# Substitutions in a nanobody designed against Piscirickettsia YbeD

The target was the protein YbeD from Piscirickettsia, or possibly one domain of it. Its binding site spanned strand residues, adjoining loops and a largely hydrophobic helical patch.

Target sequence: MKTDNFKELLEENYTWPAEYPFKFIVPKDQIDLVLALFPEQMVKQTPSKKGNYISISCKKWVQSSEAVLALYEQAAQIQGLISL

Starting nanobody (VHH) sequence: QLQLQESGPGLVKPSETLSLTCTVSGGSINLQKYFWGWIRQPPGKGLEWIGHILLDEATEYNPSLENRVTISVDTSKNQFSLKLSSVTAADTAVYYCARLSPVLGLGGKVRVEYRGQGTLVTVSS

This is the structural model for those sequences.
């Protein structure tokens, strides 16, 4: 799916600035890279049943759809991360 | 061709636990590639995502239900299941098991890739 289609969906569903609910699942050994995306933020972490993955939830105030897209692009660099 | 089939009681008494099983045929439950979960449709309403399971049994649940929902998997039987505790009449719905994928950036919305025919569960005395 192209980023311009996703940007259109963001503009249709949000009025900026807005609180955006970021959610990821990440291998446990990559958790510090995910936490670095949310400095000084309240991040909920939930381990998987067998403990090899961590589910991440963070509601973050963002100024624009471009800020949301930029965070997803940074997250995509993290090995094994799944965006929800 | 992948097929999903719901099974379980169609009538559940209030305060009891709704329990459903999804049997998958025509393919295997691959937790590393796909999300496996449940959606429901209350009478006269739209589809509601309940939750899903993936990877090493990581679960995500609808926040409105999360304290009452358990989704589990038994890969040896190629089945996954739903338990919804403390049911009320508001939980009356058609329940579908499904293979799901997330719709990125829309607050936990999911795309249904495959689903069963659905099973009506009525909560009634």
């Amino acid at each position: 799916m192209k980023t311009d289609n996703f940007k259109e969906l963001l503009e249709e569903n949000y009025t900026w600035p807005a609180e955006y609910p970021f959610k990821f699942i990440v291998p446990k050994d990559q958790i510090d890279l995910v936490l670095a995306l949310f400095p000084e933020q309240m991040v909920k972490q939930t381990p998987s049943k067998k403990g090899n993955y961590i589910s991440i939830s963070c509601k973050k105030w963002v100024q624009s759809s471009e800020a949301v897209l930029a965070l997803y692009e940074q997250a995509a660099q993290i090995q094994g991360l799944i965006s929800l | 061709q992948l097929q999903l089939q719901e099974s379980g009681p169609g009538l559940v008494k209030p305060s009891e636990t709704l329990s459903l099983t999804c049997t998958v045929s025509g393919g295997s439950i691959n937790l590393q590639k796909y999300f496996w979960g449940w959606i429901r449709q209350p009478p006269g309403k739209g589809l509601e995502w309940i939750g899903h399971i993936l990877l090493d049994e990581a679960t995500e649940y609808n926040p409105s239900l999360e304290n009452r929902v358990t989704i589990s998997v038994d890969t040896s039987k190629n089945q996954f299941s739903l338990k919804l505790s403390s049911v009320t009449a508001a939980d009356t719905a058609v329940y579908y098991c499904a293979r799901l994928s997330p719709v990125l950036g829309l607050g936990g919305k999911v795309r249904v890739e495959y689903r069963g025919q659905g099973t009506l569960v009525t909560v009634s005395s």

All structures and binding effects described here were predicted by computation, and none was measured experimentally. Numbering is sequential along each chain and follows no antibody scheme.

In the starting model, the binder's CDR2 met target strand residues K23, I25, Y53 and S55 and the polar S48–N52 loop. CDR3 reached target F6, L9, N13, Y20 and Y72 and the C-terminal S83 and L84. Each candidate was made from, and compared with, the parent sequence, meaning the best design up to that point.

## 1. G105P

G105P, in CDR3, was predicted to be tolerated, and the parent sequence was retained. Proline kept glycine's backbone hydrogen bond to target Y20 and added contacts with target F6, L9 and L10, but the extra packing brought no evident gain.

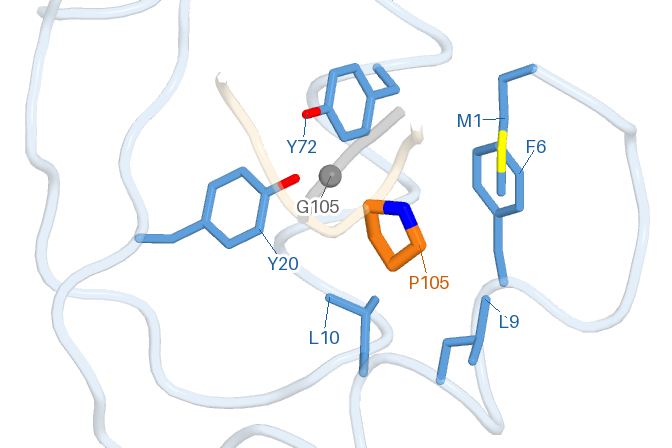
G105P near target F6, L9, L10 and Y20, with the old side chain in gray, the new one in orange and target residues in blue. Only one of the repeated predictions is pictured each time, with dashes for its possible hydrogen bonds; the text follows the consensus of the predictions, so the two can differ.

## 2. L104I

The CDR3 substitution L104I ranked about level with the parent sequence and was not adopted. Leucine lay against target F6, Y72 and S83, whereas isoleucine kept only F6, suggesting that the other contacts were dispensable.

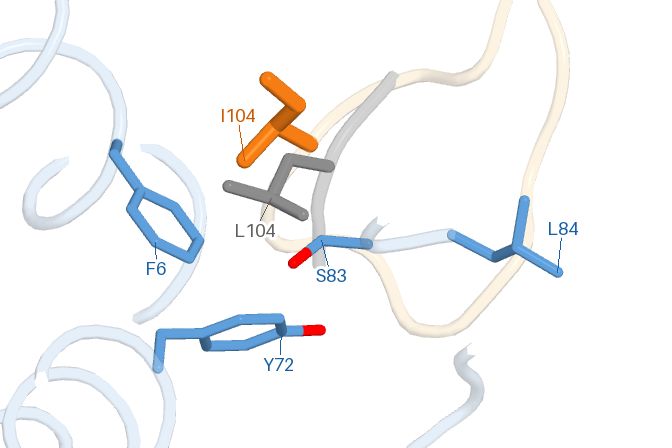
L104I with target F6, Y72, S83 and L84.

## 3. L55I

L55I, in CDR2, gave a far better predicted binder, which became the parent sequence. Leucine had contacted target Y53 and I82, and isoleucine also reached I25. Nearby, binder D56 gained packing against target S48, and binder E57 formed a salt bridge with target K50. Branching closer to the backbone may have suited this hydrophobic patch and helped seat the neighboring acidic residues.

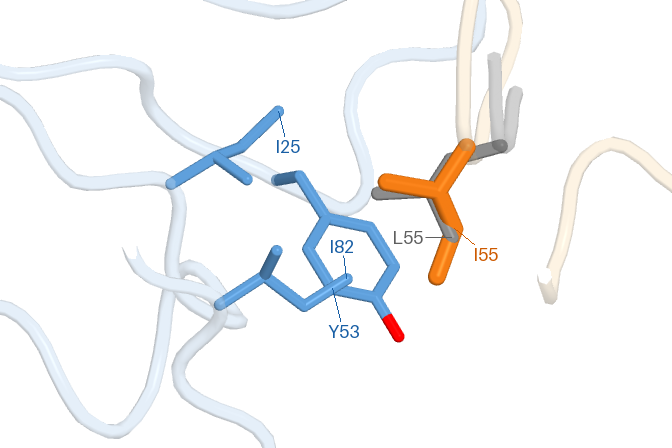
L55I with target I25, Y53 and I82.

## 4. D56E

D56E, in CDR2, was predicted to be severely damaging. Aspartate had hydrogen-bonded to target S48 and N52 and to the backbone of K50, G51 and N52. Glutamate retained only the bonds to N52, and binder E57 lost its salt bridge to target K50. With charge conserved, the longer side chain probably fitted the loop poorly.

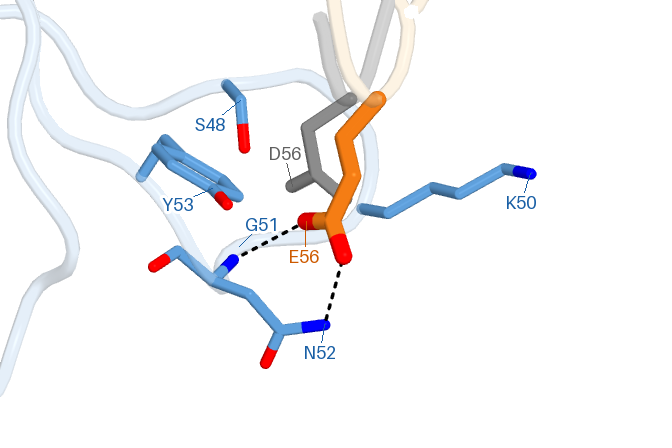
D56E beside target S48, K50, G51, N52 and Y53.

## 5. L104P

L104P left the ranking essentially unchanged and was not carried forward. Leucine's contacts with target F6 and S83 gave way to glancing ones with F6 and L9, and binder G105 lost its backbone hydrogen bond to target Y20. Close packing at position 104 again appeared unnecessary.

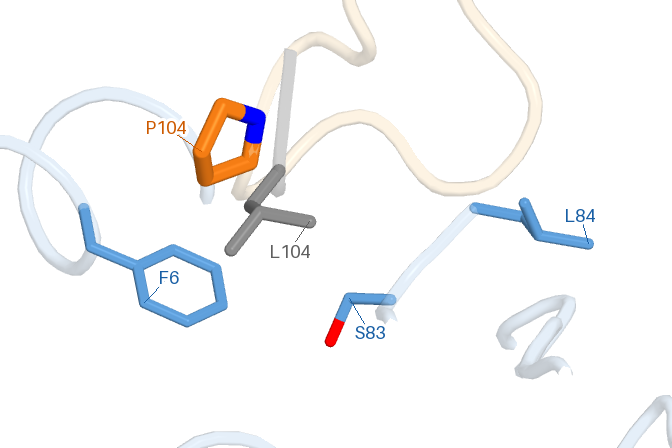
L104P with target F6, S83 and L84.

## 6. A58W

The CDR2 candidate A58W ranked far lower than the parent sequence. Alanine had contacted only target S48, while tryptophan also spread over I25, T46, P47 and S55. CDR3 gained contacts too, but binder L54 lost target I25, and binder D56 lost its bonds to the backbone of target K50 and G51. The bulky indole may have gained its surface at the expense of D56's fit.

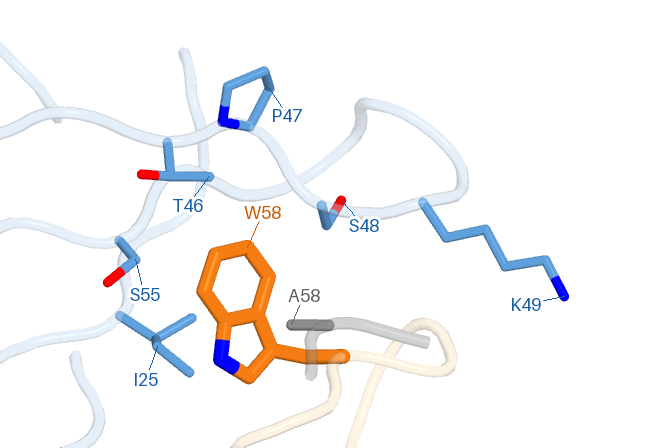
A58W with target I25, T46, P47, S48 and S55.

## 7. F35H and G107P

Together, F35H in CDR1 and G107P in CDR3 were predicted to be advantageous, and both entered the parent sequence. Histidine only grazed target L84, against which phenylalanine had rested. Proline settled against target P21, where glycine had only brushed Y14, Y20 and P21. Binder L54 and L104 also gained contact with target L84, and binder G105 gained a backbone hydrogen bond to target Y14. Proline may have stiffened CDR3 usefully, but neither substitution was tested alone, so the credit could not be assigned.

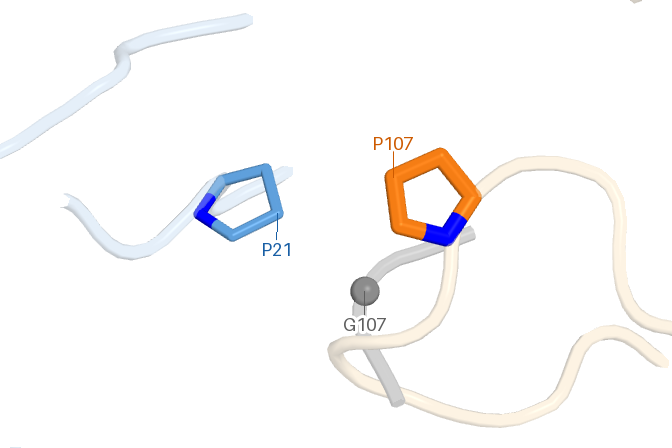
G107P near target P21, with the old binder superimposed on the new pose.

## 8. R111Y

R111Y, in CDR3, outperformed the parent sequence in silico and was carried forward. Arginine had made no persistent target contact, and tyrosine made only a marginal one with target L9. An aromatic ring might suit that hydrophobic neighborhood better than a charge, but the contacts did little to explain the gain.

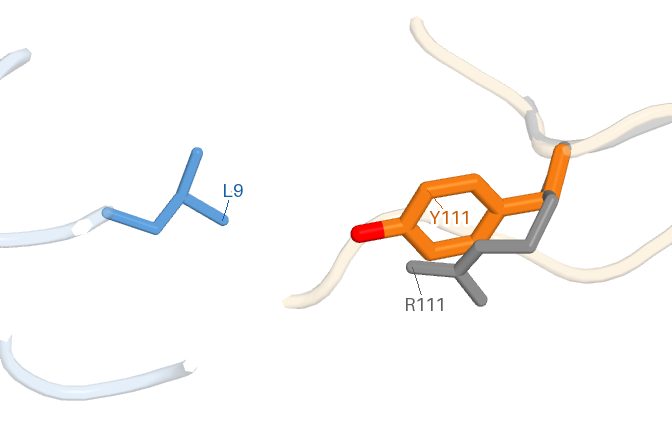
R111Y near target L9.

## 9. L106H

With L106H in CDR3, the nanobody was a much poorer predicted binder. Leucine had lain against target L9 and N13; histidine kept L9 and hydrogen-bonded to N13. Across the interface, binder L54, I55 and E60 lost packing with target L84, I25 and K23, respectively. The polar ring may have shifted the pose, at a cost its hydrogen bond did not repay.

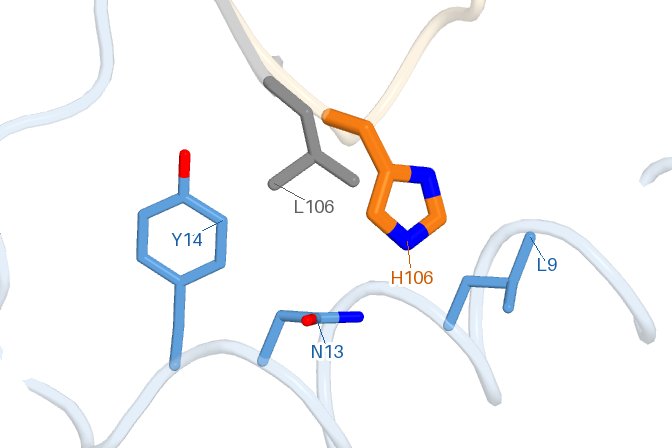
L106H with target L9, N13 and Y14.

## 10. A58Y

A58Y was predicted to be neutral, leaving the parent sequence in place. Tyrosine extended alanine's contact with target S48 to I25, T46 and S55 and hydrogen-bonded to S55. In exchange, binder E60 lost its own bond to target S55, and binder L54 lost target I25. Unlike tryptophan, tyrosine spared the bonds made by binder D56, which may explain why it was accommodated.

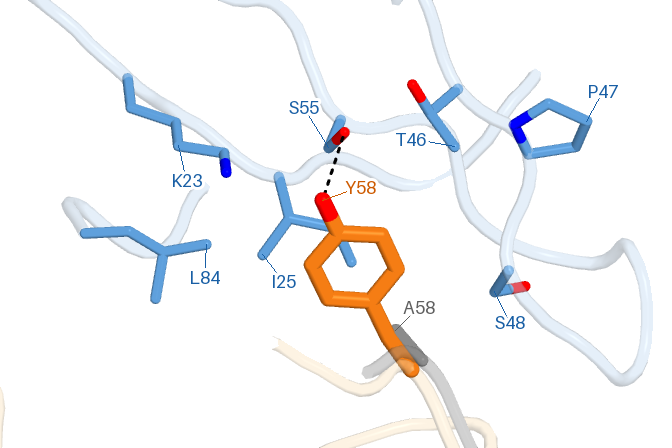
A58Y with target I25, T46, S48 and S55.

## 11. I55F

I55F underperformed by a wide margin in silico. Phenylalanine contacted target I25, Y53 and I82, just as isoleucine had, although binder L54 lost target L84. These contacts explained little of so large a drop. Since leucine had also ranked far below isoleucine, shape probably mattered here beyond hydrophobicity alone.

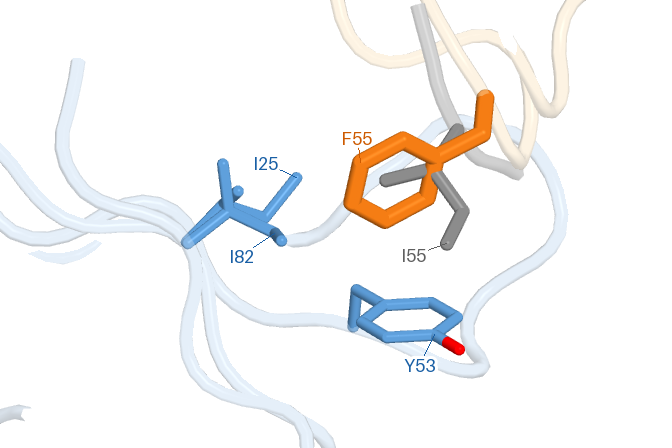
I55F with target I25, Y53 and I82.

## 12. D56S

The D56S candidate ranked lower than the parent sequence. Serine preserved the hydrogen bonds to target S48 and N52 and the backbone-to-backbone bond with K50. It lost those to the backbone of target G51 and N52, along with most of aspartate's packing. A short, neutral hydroxyl group seemed only a partial replacement for the carboxylate.

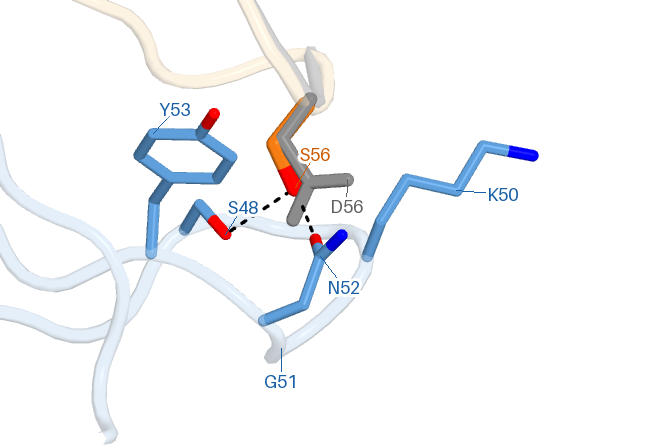
D56S beside target S48, K50, G51, N52 and Y53.

## 13. P102V

P102V, in CDR3, performed much like the parent sequence in silico and was not kept. Valine maintained proline's contact with target L84, as might be expected of another compact nonpolar residue. Binder L54 lost target I25 without evident cost.

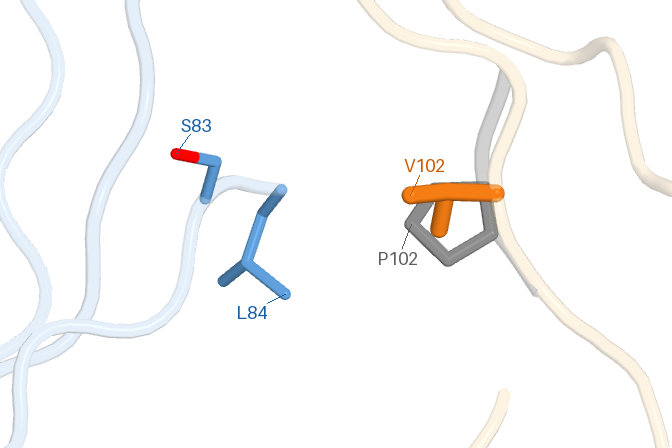
P102V with target S83 and L84.

## 14. P102N

P102N produced a poorer predicted binder. Asparagine still contacted target L84, but binder E60 lost its hydrogen bond to target S55. That loss may have contributed, and a polar amide probably suited the target's leucine less well than proline or valine did.

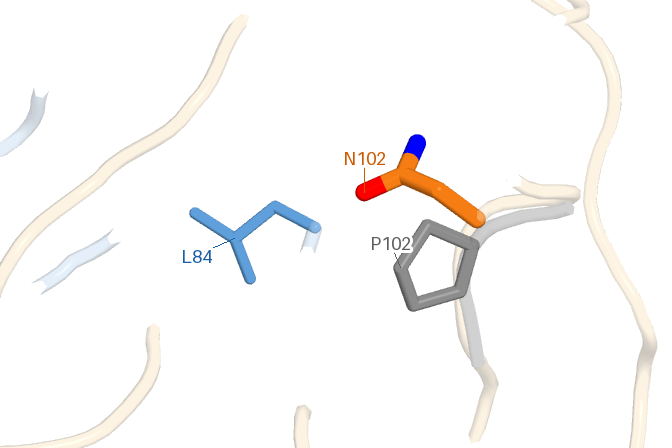
P102N with target L84.

## 15. E113D

The CDR3 substitution E113D made no appreciable difference to the ranking, and the parent sequence stood. Neither acid contacted the target persistently, consistent with a position outside the interface.

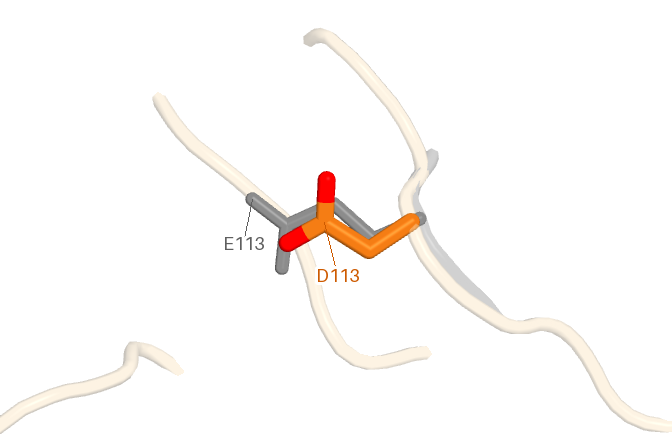
E113D, with no target residue close enough to be drawn.

## 16. D56N

D56N was predicted to be strongly damaging. Asparagine kept aspartate's packing and its hydrogen bond to target S48, but lost the bonds to N52 and the loop backbone. Binder E60 also lost packing with target K23. An amide is similar in size to a carboxylate but is uncharged and replaces an acceptor with a donor, which probably mismatched this loop.

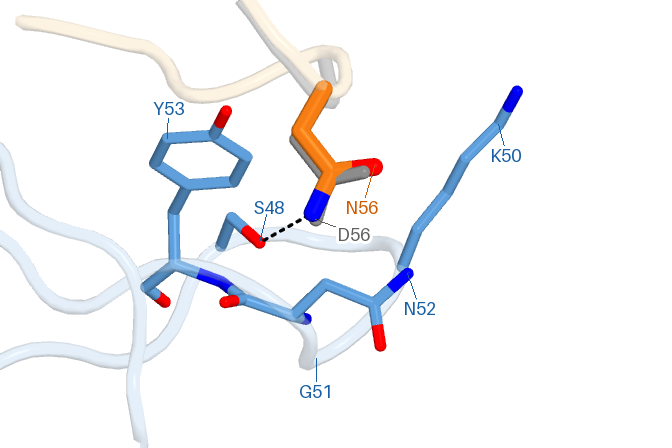
D56N beside target S48, K50, G51, N52 and Y53.

## The resulting design and the target's preferences

The best design was candidate 8, which carried F35H, L55I, G107P and R111Y. It ranked far higher than the starting nanobody, and its interface was predicted with confidence.

Final sequence: QLQLQESGPGLVKPSETLSLTCTVSGGSINLQKYHWGWIRQPPGKGLEWIGHILIDEATEYNPSLENRVTISVDTSKNQFSLKLSSVTAADTAVYYCARLSPVLGLPGKVYVEYRGQGTLVTVSS

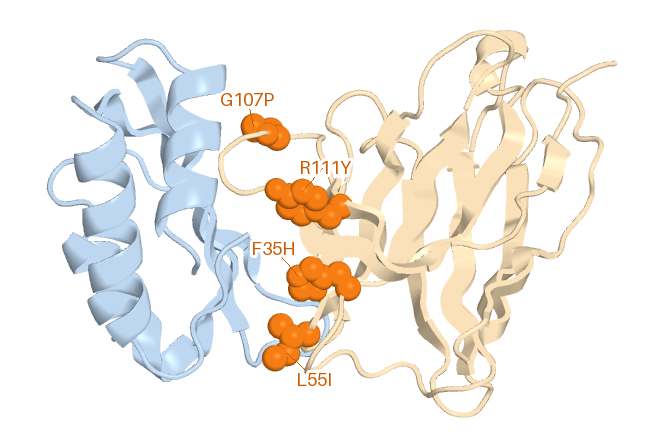
The final complex, with the target in pale blue, the binder in pale orange and side chains that differ from the start as orange spheres.

The predictions favored a precisely fitted CDR2. Binder position 55 did best with isoleucine against target I25, Y53 and I82, far ahead of leucine or phenylalanine. Position 56 did best with aspartate bonded into the target's S48–N52 loop; serine was poorer, and glutamate and asparagine much poorer. Binder E57 and E60 formed salt bridges with target K50 and K23, and binder L54 added hydrophobic contact, although these positions were never varied. Position 58 accepted alanine or tyrosine, but not tryptophan.

In CDR3, the predictions favored leucine over histidine at 106, a compact nonpolar residue at 102 and tyrosine over arginine at 111. Proline at 107 was favored in combination with histidine at CDR1 position 35, while positions 104, 105 and 113 tolerated the substitutions tried. Overall, the models argued against polar replacements at 102 and 106, and against any added bulk that cost binder D56 its hydrogen bonds to the target loop.